Tuning a helical minibinder against a bacterial acetyltransferase

The target is a bacterial acetyltransferase, or possibly one domain of it. Every structure and binding effect described here is computed, and none has been measured.

Target sequence: MKNPFKLFTVPFRMLQARISPEKYARKIGVNAKGFFRIYGDAYSCFGTEPWIITLGNNVHITKNVEFITHDGATLLYRDQIPDLEITKPIIVGDNVYIGVHTVILPGVKIGNNVIIGAGSVVTKDIPDNSVAVGTPARVIKSSQEYLEKAKRESLHLGHLKGKEKDAALRSYYGYES

Starting design: MSVEELLQLFVRLFRQTVDKMRREGASSAELRKFASQMSKFAEKIETEFGLKEEQKMVLASWLAITSE

Backbone model:
């Protein structure tokens, strides 16, 4: 009988990545300097070389974010150039929010106090204090400008949670409960 | 995949493994040894991930597989 436990290795890793995504990330080698939060499944989040990724303090990684550390397209040329390889570190600074479905390419440095909008493809470094969006991602405003707009548009409900917050939002917009 | 779906996958893989062992002529002692190892693995999952009681019940459902 072959080792029957091999069938359970992948499902076990998937379970860990689902239930304890931050613990999973550290276990597979992601270099986290402080607090970070993953708002989803971490199983496929960190690519083939997770140990080459560095996260600063207070990094928020939302659903379906992918860190791509290795350029797999080099396989098309390996017959002629057997040692062709592109693998580069990804570095994320402090106080960074990475929106859902963002893809970050090899060698990118994201600075401090950065917001990456949903659906972005980050192909180049993002400077400190920036909001970047798009495919490819471009800086569209400073994080300070973002904060000032957010203050003007605030519903003043961010301290509420659960059913209380839901009720306040329904009341504000006139939805039936 | 949800946590519940992953736990059900563990149960399906366990059943498939037991069925294969039976087809290949595994003895009752071999089946009991595998079941014991899986019970310890299930305890590890329950402890490490802090499963809820209903989630533990999904894993426990595999115990009936080896009795029949």

The 68-residue binder lays its first two helices against a greasy, largely helical stretch at the target's N-terminus. On helix 1, Val3 meets target Ile19, Leu6 meets target Met14 and Leu15, and Phe10 covers target Phe8, Pro11 and Phe12. On helix 2, Met38 rests on target Phe5 and Phe8, while Phe49 spans target Phe12, Leu15, Gln16 and Ile19. All changes are made in the binder, and each mutant is compared with the parent sequence, the best design up to that point.

1. What do Leu6Glu, Phe14Leu and Phe49Val do? Result: the mutant ranks worse and cannot be placed reliably on the target. Glu6 puts a charge where leucine met target Met14 and Leu15, and valine is much smaller than the ring at 49. Either could matter, while Phe14 only grazed target Phe8.

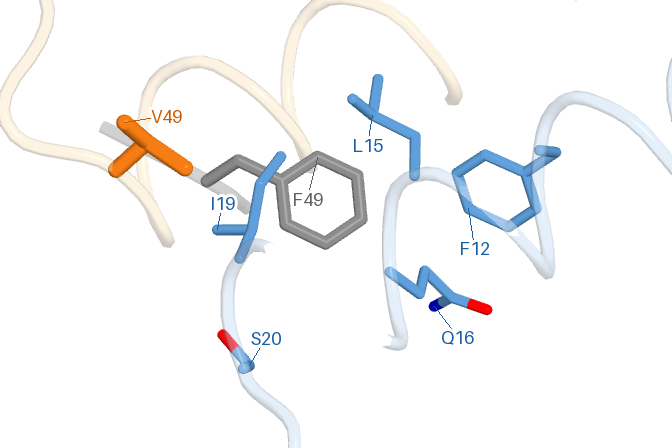
Phe49Val near target Phe12, Leu15, Gln16 and Ile19, with the old side chain gray, the new one orange and target residues blue. Only one of the repeated predictions is pictured each time, with dashes for its possible hydrogen bonds; some don't hold up in repeat predictions, and the text doesn't count them.

2. How do Leu9Tyr, Met21Glu and Phe49Met fare? Result: computed binding goes down, and the pose is again uncertain. The parent's Leu9 lies on target Pro11 and its Met21 on target Met1. Methionine keeps position 49 greasy but lacks a flat ring, though the other changes may be as much to blame.

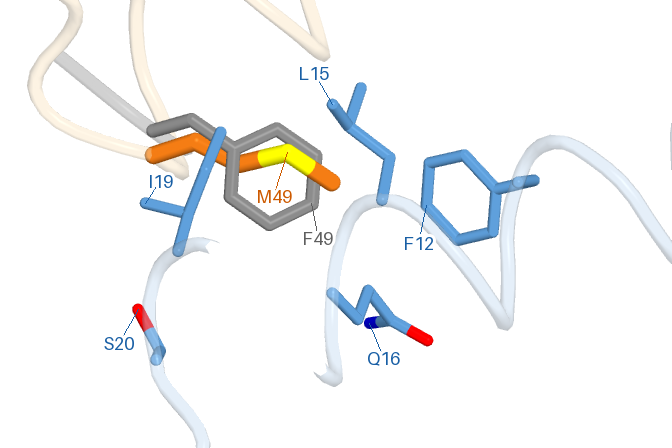
Phe49Met beside target Phe12, Leu15, Gln16 and Ile19.

3. What about Leu6Ile with Met38Ala? Result: the pair ranks far better and becomes the parent sequence. Ile6 keeps leucine's contacts with target Met14 and Leu15 and adds Pro11 and Arg18. Ala38 stays on target Phe5 but gives up Phe8, while binder Met1 and Leu9 now reach target Met14. A branched residue at 6 and less bulk at 38 may let the helices settle more snugly, but their contributions cannot be separated.

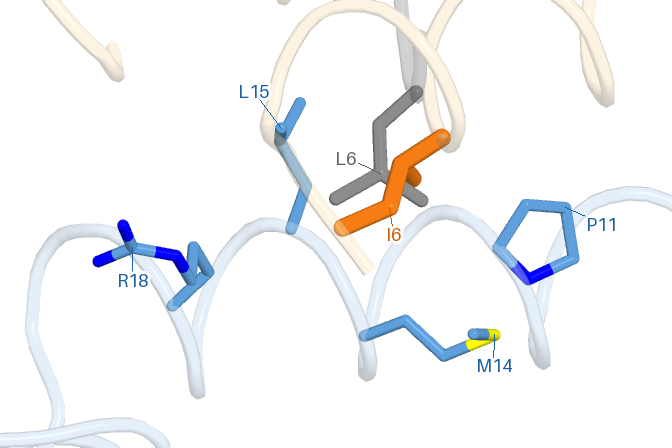
Leu6Ile among target Pro11, Met14, Leu15 and Arg18.

4. How does Phe10Ile combine with Ile45Glu? Result: the mutant underperforms in silico. Glu45 still lies on target Phe12 and adds a hydrogen bond to target Gln16. However, the smaller Ile10 loses target Phe8, and binder Ile6 slips off target Pro11 and Arg18. Looser packing along helix 1 may outweigh the polar gain.

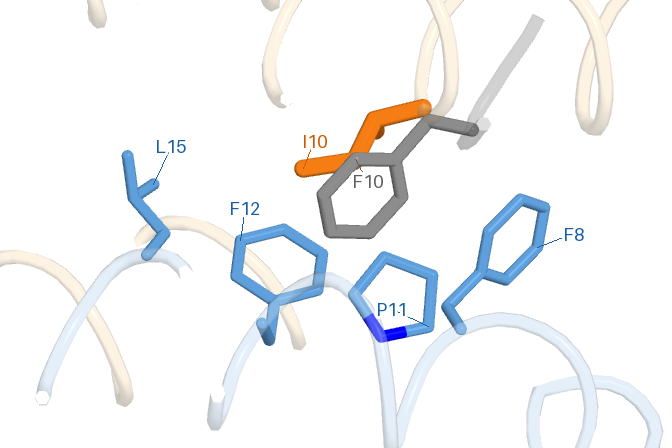
Phe10Ile with target Phe8, Pro11, Phe12 and Leu15.

5. What if Phe10Ile comes with Gln37Glu and Phe41Ile? Result: this set ranks worse. Ile10 drops target Phe12, and Ile41, on helix 2, keeps target Phe5 but drops Phe8. Glu37 sits on target Phe5 as glutamine did. Removing both rings plausibly leaves the aromatic patch less well covered.

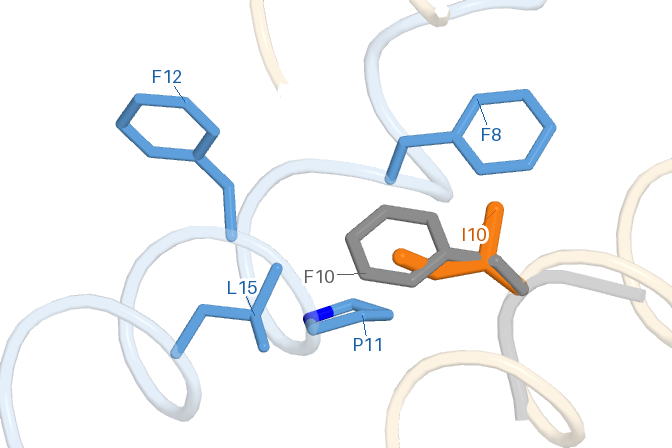
Phe10Ile facing target Phe8, Pro11 and Phe12.

6. Where do Val3Leu, Phe10Ile and Leu13Ile lead? Result: computed binding falls sharply. Leu3 merely brushes target Ile19, where valine sat firmly, and Ile10 loses target Phe12. Ile13 keeps target Phe8 but trades Pro11 for Leu7. These changes all lie on one face of helix 1 and may together spoil its fit.

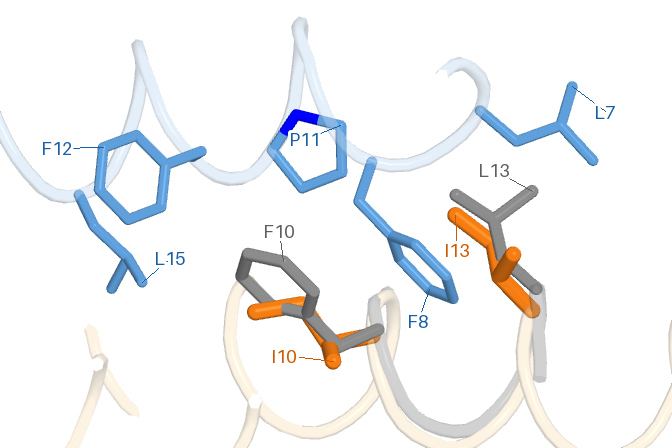
Phe10Ile and Leu13Ile near target Leu7, Phe8, Pro11 and Phe12.

7. What is the effect of Leu9Arg and Leu51Met? Result: the mutant is inferior by the score. Arg9 lies on target Met14 just as leucine did, and loop position 51 still only skims target Ile19. The contacts do not explain the drop.

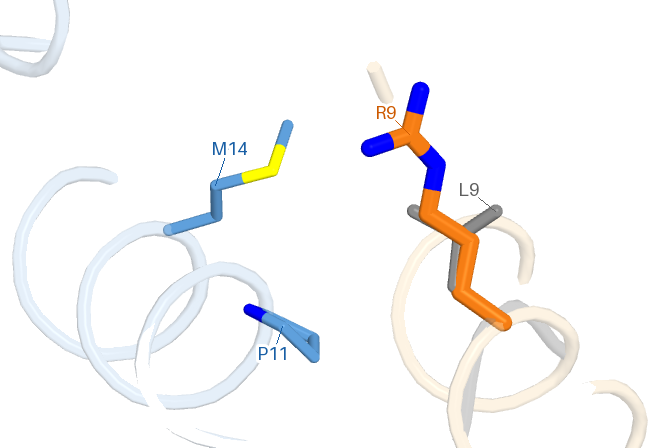
Leu9Arg next to target Pro11 and Met14.

8. And Thr17Gln with Phe41Ile? Result: the pair is predicted to be tolerated, ranking about level, and the parent stays. Gln17 reaches target Leu7, where threonine had no steady contact, and Ile41 holds target Phe5 and Phe8 as the ring did. Binder Ile6 loses target Arg18 and binder Phe34 loses target Phe5, so gains and losses may cancel.

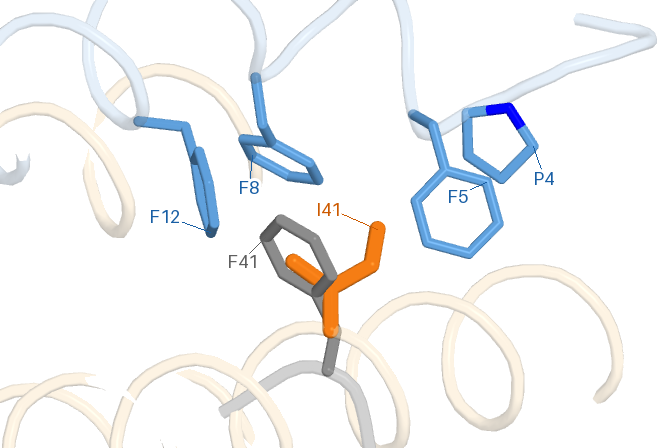
Phe41Ile with target Pro4, Phe5, Phe8 and Phe12.

9. What happens with Met1Ala, Leu7His and Phe49Tyr? Result: the mutant ranks far worse, with no dependable pose. Ala1 removes the side chain that reached target Met14, and His7 brings polarity near target Leu15. Tyrosine keeps the ring at 49, but its hydroxyl may be awkward in a mostly greasy site. No one change can be singled out.

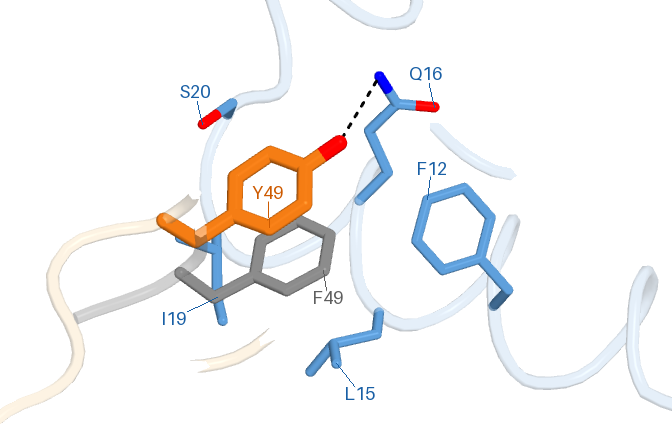
Phe49Tyr against target Phe12, Leu15, Gln16 and Ile19.

10. How do Leu9Lys, Gln37Met and Phe49Ile perform? Result: they are predicted to be very damaging, and the binding mode is unresolved. In the parent, Leu9 contacts target Met14 and Gln37 contacts target Phe5. Lys9 adds charge beside a nonpolar partner, and isoleucine at 49 probably cannot span what the ring did.

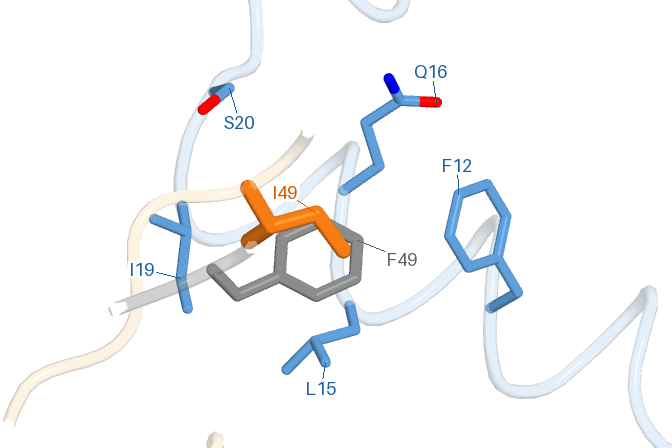
Phe49Ile near target Phe12, Leu15, Gln16 and Ile19.

11. What if Phe49Ile is joined by Ile6Val and Glu48Val? Result: computed binding drops steeply, and no trustworthy complex emerges. Valine shortens the side chain that bridged target Pro11, Met14, Leu15 and Arg18, whereas Glu48 made only glancing contact. Every mutant so far that replaces Phe49 has an uncertain pose, which suggests the ring is an anchor, although it is never changed alone.

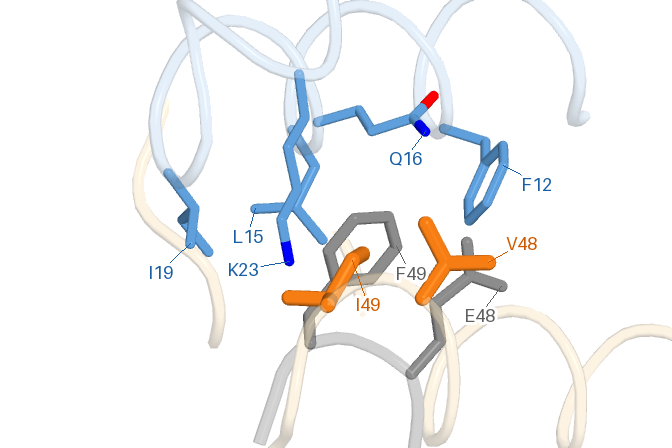
Phe49Ile and Glu48Val with target Phe12, Gln16, Ile19 and Lys23.

12. What does Phe10Ile do alongside Glu46Met? Result: the mutant ranks worse. Ile10 retains target Pro11 but loses Phe8 and Phe12. Met46, like the glutamate before it, finds no steady partner, so it seems to offer nothing in return for the lost ring.

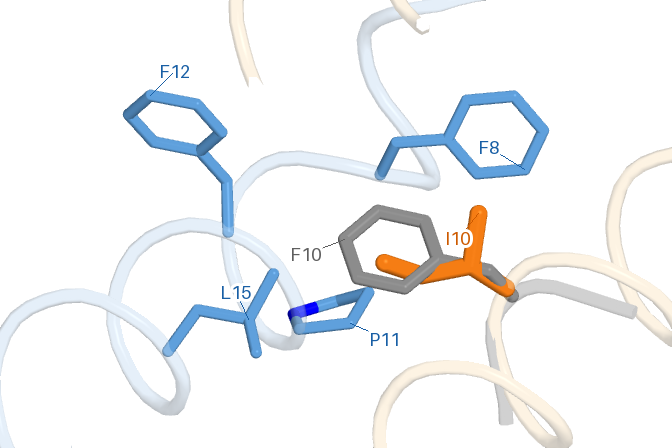
Phe10Ile beside target Phe8, Pro11 and Phe12.

13. And Phe10Ile, Ile45Glu and Glu46Met together? Result: this mutant strongly outperforms the parent in silico and replaces it. Ile10 now keeps target Phe8, Pro11 and Phe12. Glu45 stays on target Phe12 and hydrogen-bonds to Gln16, and Met46, previously out of contact, nestles against target Phe12, Leu15 and Gln16. Binder Ala42 also reaches target Phe12, and binder Glu48 forms a backbone hydrogen bond with target Lys23. Mutants 4 and 12 each lack one of the helix 2 changes and rank worse, so with Ile10 present the two depend on each other. Perhaps Glu45 seats the helix where methionine can reach the greasy surface. Whether Ile10 itself helps is untested.

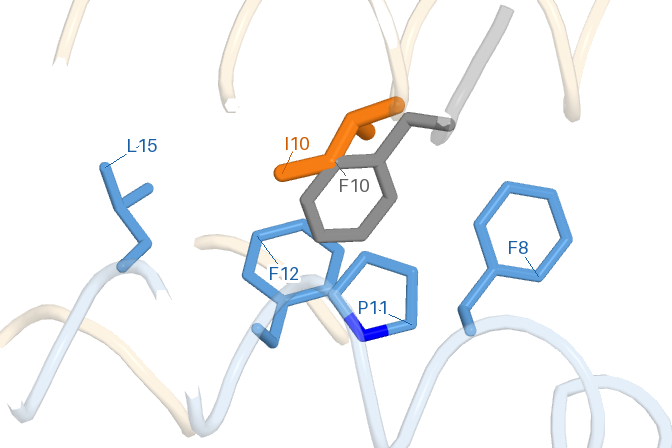
Phe10Ile among target Phe8, Pro11, Phe12 and Leu15.

14. What comes of Met1Thr and Trp62Phe? Result: computed binding goes down. Thr1 preserves the backbone hydrogen bond to target Arg18. On helix 3, Phe62 loses tryptophan's light touch on target Phe8 and Phe12, and binder Met46 leaves target Gln16. The large ring may help support the interface from behind.

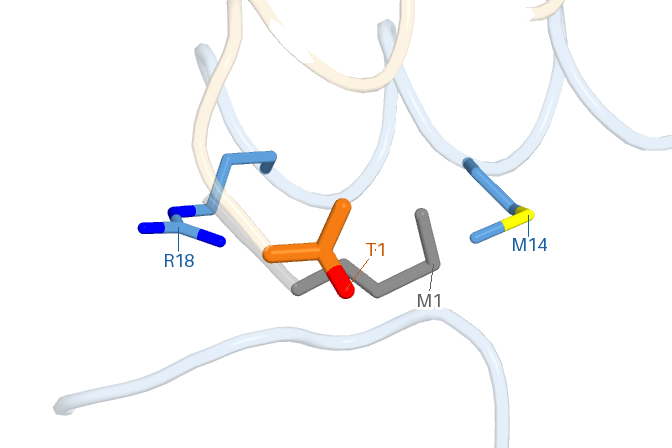
Met1Thr near target Met14 and Arg18.

15. How about Leu13Ile with Trp62Met? Result: the pair is inferior by the score. Ile13 adds target Leu7 to its contact with Phe8, but Met62 has no steady contact, and binder Met46 loses target Leu15 and Gln16. A new salt bridge from binder Glu48 to target Lys27 does not appear to compensate. This again fits a supporting role for Trp62, without proving it.

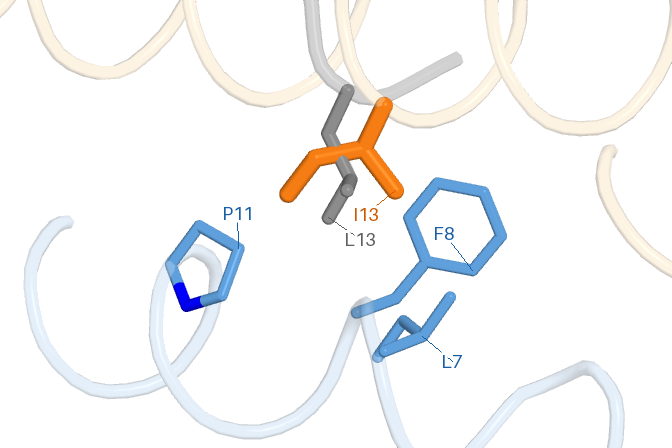
Leu13Ile with target Leu7, Phe8 and Pro11.

16. What do Thr17Gln, Phe41Ile and Leu59Lys do? Result: the mutant ranks worse. Gln17 gains target Pro4 and Leu7, and Ile41 keeps target Phe5 and Phe12. Lys59, on helix 3, loses leucine's faint contact with target Phe12, while binder Leu13 leaves target Phe8 and binder Met46 leaves target Gln16. The first two changes are tolerated in mutant 8, so suspicion falls on the new charge, though the parent differs too.

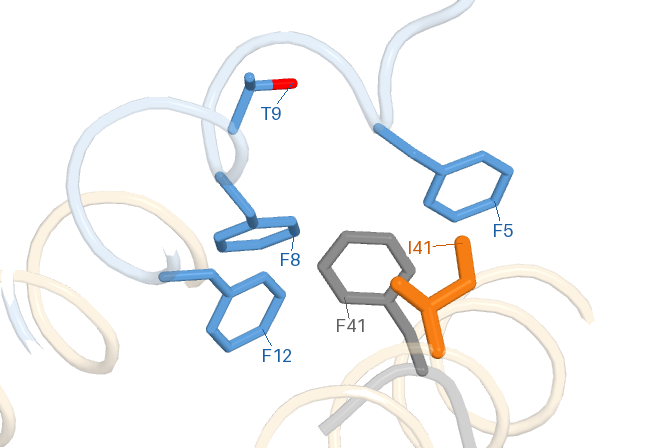
Phe41Ile against target Phe5, Phe8, Thr9 and Phe12.

The best design overall is mutant 13, which carries Leu6Ile, Phe10Ile, Met38Ala, Ile45Glu and Glu46Met. It ranks far better than the start, and its interface is predicted with confidence.

Final design: MSVEEILQLIVRLFRQTVDKMRREGASSAELRKFASQASKFAEKEMTEFGLKEEQKMVLASWLAITSE

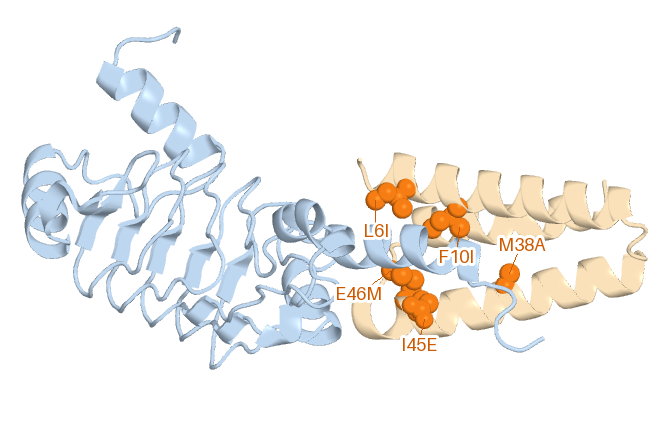
The final complex, with the target pale blue, the binder pale orange and the side chains that differ from the start as orange spheres.

For this target, the predictions favor close nonpolar cover of its Phe5, Phe8, Pro11, Phe12, Met14 and Leu15. On binder helix 1, that means isoleucine at 6, a hydrophobic residue at 10 that reaches target Phe8, Pro11 and Phe12, and leucine at 9 and 13. On helix 2, they favor a small Ala38 (tested only with Ile6), a sizeable hydrophobic residue at 41, and Glu45 paired with Met46 to combine hydrogen bonding to target Gln16 with packing on target Phe12 and Leu15. They also favor keeping Phe49, which ends up against target Gln16, Ser20, Lys23, Tyr24 and Lys27.

The predictions count against replacing Phe49, shrinking Trp62, placing charges at 6, 9 or 59, and using Ile10 without both Glu45 and Met46. Each warning rests on mutants with several changes, so it applies most firmly to those combinations.